# Fitting a nanobody to a plant protein's helices

How can one binder cover exposed hydrophobic side chains while also satisfying the acids and bases around them? That is the problem posed by a helical face of this target, a pectinesterase inhibitor domain-containing protein from Solanum.

Target: MSLLKSGSANATATLEYLNQGNPKNASAESRASCFEGYRVASINLNHSIGQFKEKNIPEVAREVVVANGFISTCEEYQIEDATILSSYHYINDICQKVLKQIRNKLL

Starting nanobody: EVQLQASGGGFVQPGGSLRLSCAASGATFSYSAMGWFRQAPGKEREFVSAISWGSSPRHYYADSVKGRFTISRDNSKNTVYLQMNSLRAEDTATYYCAWFGITADFEPKRYWGQGTQVTVSS

Structure prediction before any mutation:
Amino acid sequence: MSLLKSGSANATATLEYLNQGNPKNASAESRASCFEGYRVASINLNHSIGQFKEKNIPEVAREVVVANGFISTCEEYQIEDATILSSYHYINDICQKVLKQIRNKLL
Amino acid sequence: EVQLQASGGGFVQPGGSLRLSCAASGATFSYSAMGWFRQAPGKEREFVSAISWGSSPRHYYADSVKGRFTISRDNSKNTVYLQMNSLRAEDTATYYCAWFGITADFEPKRYWGQGTQVTVSS
């Protein structure tokens, strides 16, 4: 529960950072693509909070995998920015922890 | 390890249609999503479309292709399709399929296929 909330909050903050035209050293194309990735991640992580409360664990797993996949697409642009890199590692770590926590409920 | 085989690219006139397919093979495919990215010469790779696993899969589209492209998935063949209609010159790119999922030890992973060329020109 707290992991999903933290991941969702971080994804939303990263989305806002990108929406402000950051990082300035990235192309408009890279920022737009990263924005889409974090938008999808934010939506999925936020929705997963309610799904976890309802014990819909297969849906939580799906949403976490989608969120992780979409933030990873931003890494393909190799943007040299501390905020983007920190956000990626933070959310990626959360996604891995959540998947390990729910593993037995999926088997 | 997931291996991705993309096909269906080609040369088409503006306004034409193409259908791309990407077949996935490997050990496990539960809790996955698949999709398409494209890269034109001198440009960065950009997201096109993706579809998630499940009986009620979610569909994702970049704004630039929404309404023109349709993504679908055949779970029995572990294959994703991209129907591309109303093609424009700016759709010219190498199209790469991607797989996002988890391994048997529950680690998130992503894999890329080789690209297939789509050329839209009069």

All structures and binding outcomes here are computed, not measured. Numbering is sequential along each chain, and residues belong to the binder unless labelled as the target's. Each variant is built on the reference, the best design so far, and its replacements are kept only if it improves on that design.

## CDR2 and CDR3 against the helices

What is the net effect of R58L with F100Y? R58 in CDR2 hydrogen-bonds to target N44 and H47 and forms salt bridges with target E59 and E63; F100 in CDR3 rests on target G69 and T73. A net loss in predicted binding. L58 only grazes target N44, and Y100 keeps only target G69. Lost charge pairing is a likely cause, though tyrosine may contribute.

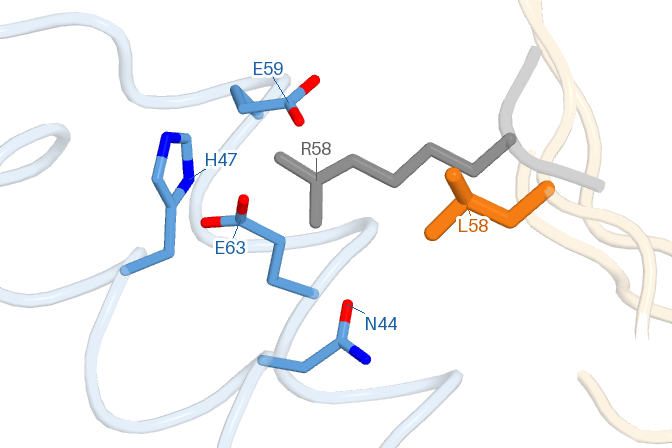
R58L near target N44, H47, E59 and E63, with the old side chain gray, the new one orange and the target blue. Here and below, any dashes link polar atoms that lie close in one sampled model; the text follows the consensus of the predictions, so the two can differ.

Do S52V and A104G make a better or worse binder? S52 lies against target R62, and A104 brushes target R103. Neither; predicted binding stays comparable. V52 adds target V66 and G104 has no steady contact, while W53 loses its packing on target R62, perhaps offsetting the gain.

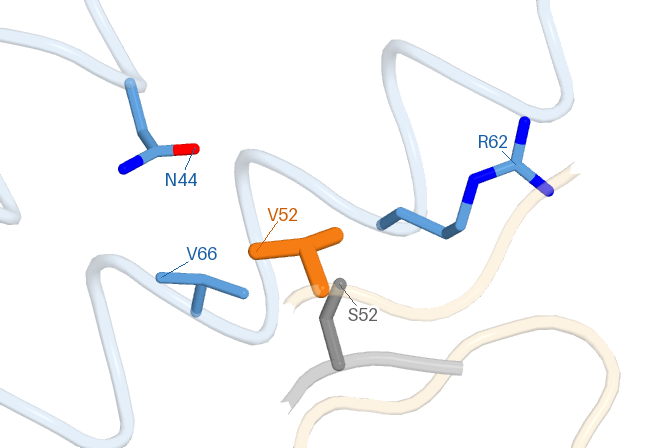
S52V beside target R62 and V66.

How would binding shift with G54L and P108M? G54 has no steady contact, while P108 sits on target N68, Q96 and L99. The model expects little shift. L54 meets target R62, and M108 adds target V65 and C95. Losing W53's packing and W112's hydrogen bond to target E76 may cancel these additions.

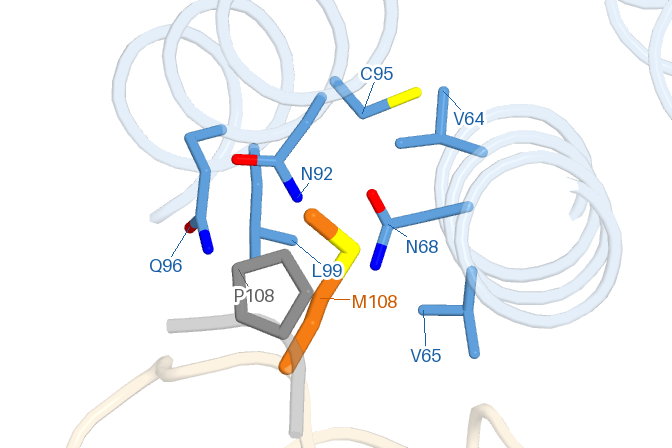
P108M among target V65, N68, C95, Q96 and L99.

Is it true that A50S, S52P, G101M and P108I together bind more poorly? The original residues meet, respectively, target F70, R62, V65 (faintly) and the patch around Q96. Yes, predicted binding is weaker. S50 keeps target F70, P52 moves to target V66, M101 still only skims target V65, and I108 trades target Q96 for V65. These modest changes single out no cause.

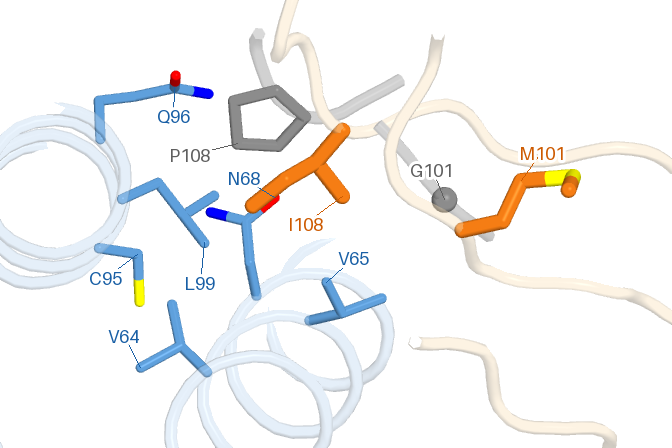
P108I and G101M near target V65, N68, Q96 and L99.

Is a variant with S52F and F100L better, worse or the same? S52 adjoins target R62, and F100 covers target G69 and T73. Far worse in prediction, with no reliable binding arrangement. Phenylalanine may crowd position 52, and leucine lacks the flat ring that can lie over a helix glycine.

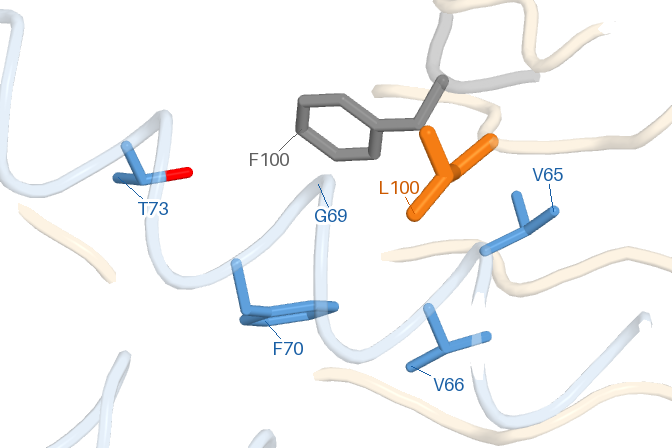
F100L near target G69, F70 and T73.

Does the binder become less sticky with A33R, S56D, R58D and F106Y? A33 and S56 graze target V66 and R62 respectively, R58 pairs with target E59 and E63, and F106 lies on target L99, R103 and L106. Yes, much less sticky by prediction. The model cannot place it confidently. Aspartate facing two target glutamates is one plausible reason.

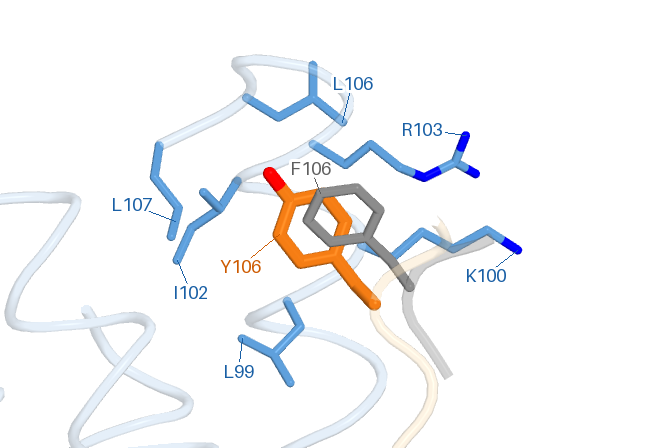
F106Y near target L99, R103 and L106.

## CDR3 and its neighbours

What is the net effect of Y31L, F100Y, I102D and P108R? Y31 in CDR1 touches target A61 and L106, F100 covers target G69 and T73, and I102 and P108 share target L99. A large predicted loss, leaving no dependable complex. Two new charges beside a target leucine are probably costly to bury.

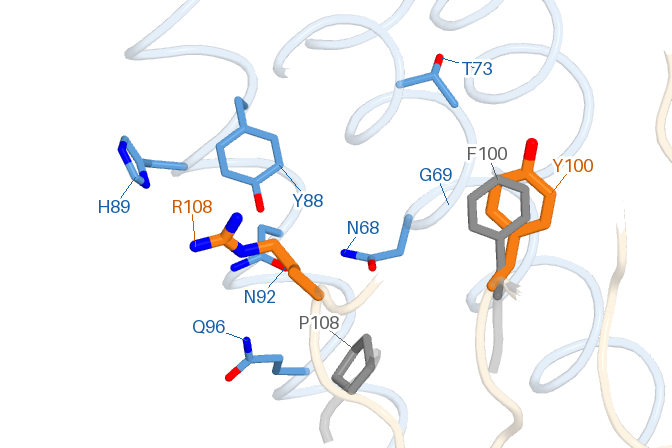
P108R and F100Y laid onto the earlier design's pose, near target N68, G69, T73 and Q96.

Do S52W, F106Y, P108N and R110Y improve or impair the binder? S52 meets target R62, F106 and P108 flank target L99, and R110 bonds to target S72 and E76. They impair predicted binding severely, and no convincing arrangement emerges. Tyrosine cannot form the salt bridge to target E76, and tryptophan may be too bulky.

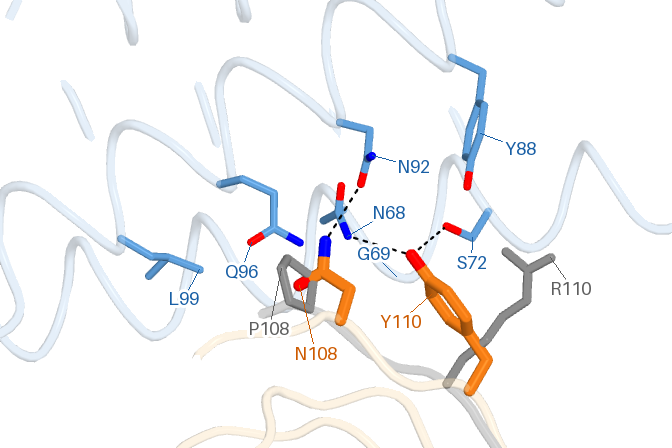
R110Y and P108N near target N68, S72, Q96 and L99.

How would binding shift with F100L, G101L, F106A and P108G? F100 covers target G69 and T73, G101 skims target V65, and F106 and P108 both press on target L99. It is expected to weaken sharply. The placement becomes uncertain, plausibly because CDR3 loses two aromatic rings and a stiffening proline at once.

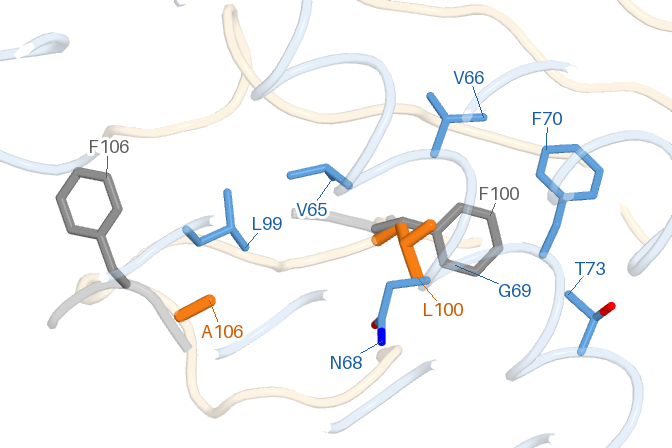
F100L and F106A laid onto the earlier design's pose, near target G69, T73 and L99.

Is it true that E107T with R110K binds more poorly? E107 has no steady contact, while R110 hydrogen-bonds to target S72 and forms a salt bridge with target E76. No, predicted binding is stronger, and this variant becomes the reference. K110 preserves those bonds, and T107 stays off the target. The contacts do not explain the gain.

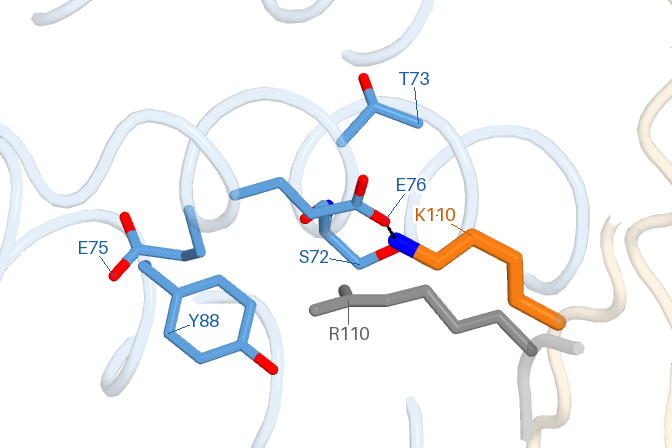
R110K beside target S72 and E76.

Is the variant with I102V and F106T better, worse or the same? I102 now only brushes target V65 and L99, while F106 spans target L99, R103 and L106. Worse, the model predicts. V102 settles on target L99, but T106 misses target L106, and P108 slips off target L99. Threonine probably covers this hydrophobic patch too sparsely.

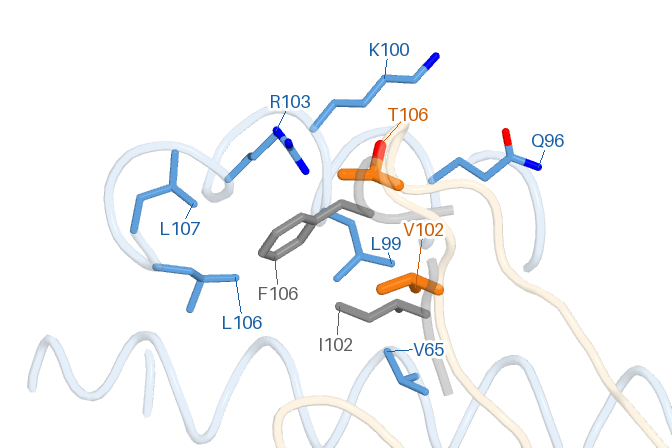
F106T and I102V near target V65, L99, R103 and L106.

## Around CDR1 and CDR2

Does the binder become less sticky with Y31L, R58N, G101T and I102P? Y31 lies across target P58, A61, R62 and L106, R58 engages target H47, E59 and E63, and G101 and I102 graze target V65. Yes, far less sticky in the model. The binder shifts, and L31 and N58 lose steady contact, although P102 rests on target V65. The shorter side chains at 31 and 58 may lack the necessary reach.

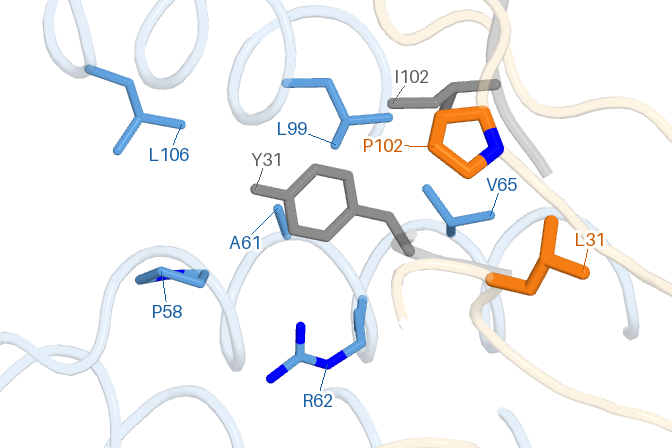
Y31L and I102P near target P58, A61, R62, V65 and L106.

What is the net effect of A33E with A50G? A33 just reaches target V66, and A50 sits against target F70. A large loss in computed binding, with no trustworthy placement. Glutamate brings charge to a nonpolar surface and glycine removes a packing methyl group; either could be responsible.

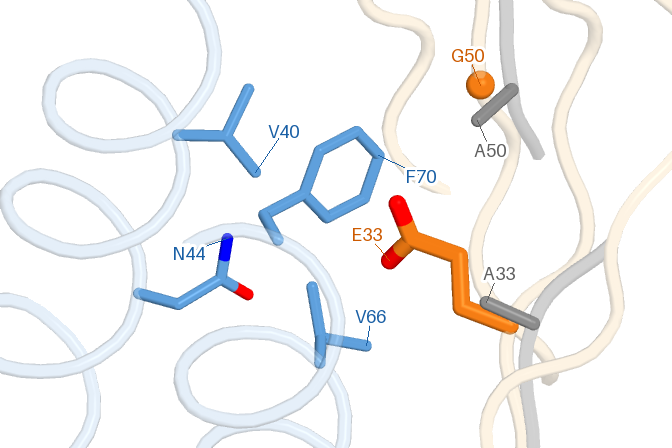
A33E and A50G near target V66 and F70.

Do S52T, R58I, F100L and I102L make a better or worse binder? S52 grazes target V66, R58 pairs with target E59 and E63, F100 covers target G69, F70 and T73, and I102 brushes target V65 and L99. A much worse one, by prediction. No confident complex forms, probably reflecting the loss of both arginine's charge and phenylalanine's ring.

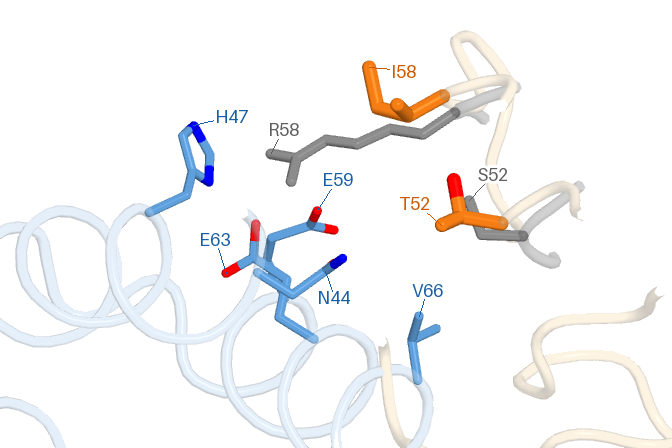
R58I and S52T laid onto the earlier design's pose, near target H47, E59, E63 and V66.

How would binding shift with S30T and S55P, where neither serine steadily touches the target? It is predicted to strengthen, and this variant becomes the reference. The backbone of T30 hydrogen-bonds to target R62, which P55 lightly touches. That bond also appeared with S52V and A104G without benefit, so loop stiffening by proline may matter too.

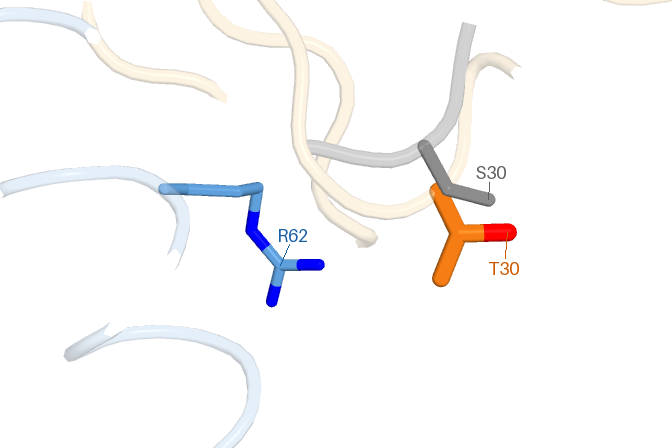
S30T beside target R62.

Is it true that T30D, G54E, R58Y and F106Y weaken binding? T30 bonds to target R62 and G54 grazes it; R58 engages target H47 and E63, and F106 meets target R103, L106 and L107. Yes, the predicted drop is large. D30 loses contact, and E54 pairs with target R62 but approaches the like charge of target E59. Y58 hydrogen-bonds to target E59 without a salt bridge, and Y106 leaves target L106 for L99 and K100. The new contacts apparently cannot repay those lost.

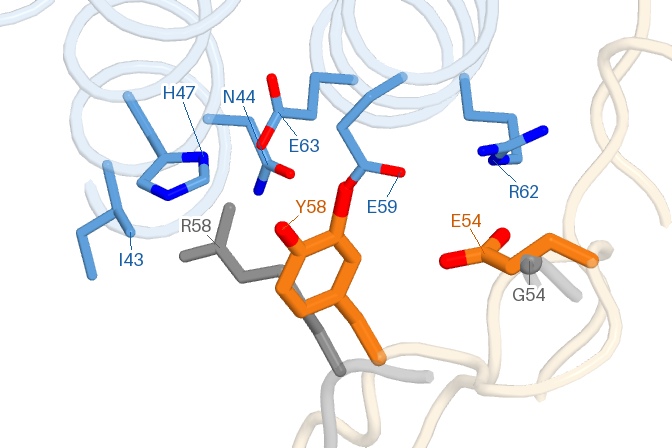
R58Y and G54E near target H47, E59, R62 and E63.

## The interface margins

Is the variant with T28D, S56K, T103D and K109L better, worse or the same? None of these positions steadily touches the target. Better in prediction, so it becomes the reference. The new side chains also stay clear, while F106 regains target L99 and Y31 loses target L106. Altered loop shape or overall charge might help, but the contacts offer no clear explanation.

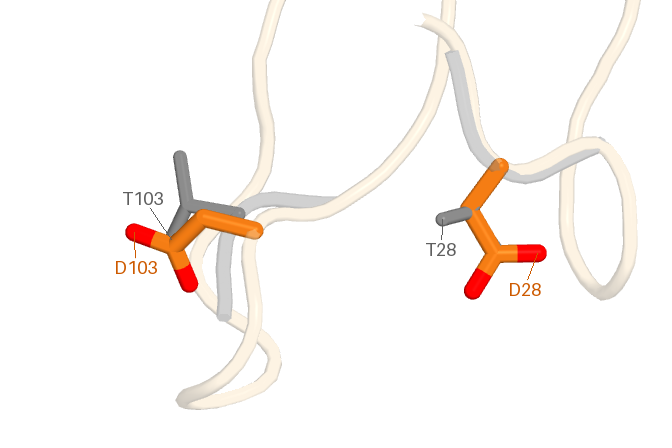
T28D and T103D, with no target residue close enough to draw.

Does the binder become less sticky with D105E and P108K? D105 skims target R103, and P108 sits on target N68, Q96 and L99. Yes, predicted binding falls steeply. Neither new residue holds a steady contact, and F100 loses target F70. Charged lysine probably suits this site less well than proline or methionine.

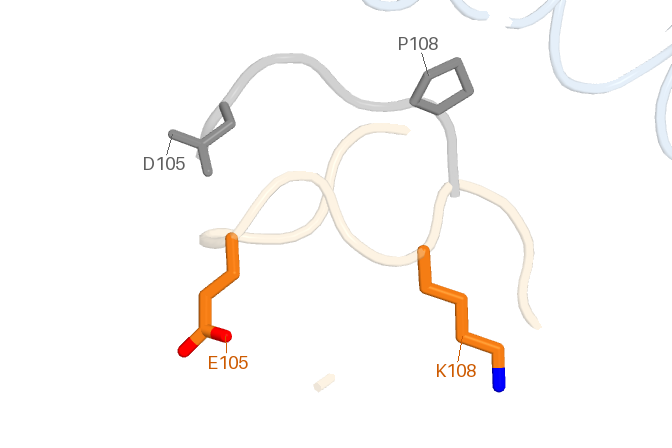
P108K and D105E, with the old binder laid onto the new pose and no target residue close enough to draw.

## What this target wants

The best design carries T28D, S30T, S55P, S56K, T103D, E107T, K109L and R110K. Its modelled interface is confident, and its predicted binding is far better than at the start.

Final nanobody: EVQLQASGGGFVQPGGSLRLSCAASGADFTYSAMGWFRQAPGKEREFVSAISWGPKPRHYYADSVKGRFTISRDNSKNTVYLQMNSLRAEDTATYYCAWFGIDADFTPLKYWGQGTQVTVSS

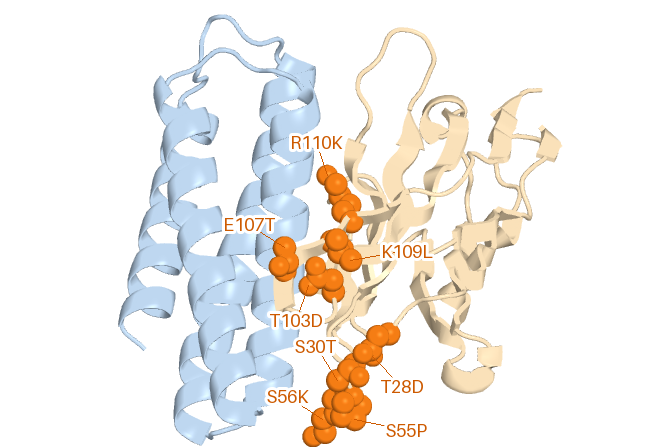
The final complex, with the target pale blue, the binder pale orange and changed side chains as orange spheres.

The predictions favor a nonpolar core: F100 over target G69, F70 and T73, F106 on target L99 and L106, and proline, or possibly methionine, at 108. Y31 covers target P58, A61 and R62, while framework F37 and F47 join small A50 around target F70. At the edges, they favor positive charge, with R58 facing target E63 and K110 facing target E76.

Variants that remove R58, F100 or F106, put aromatic bulk at 52, or introduce charge at 33, 102 or 108 all fare worse in the model, although each carries other replacements too. The predicted gains come from keeping the core and its flanking charges while varying loop positions that make little direct contact.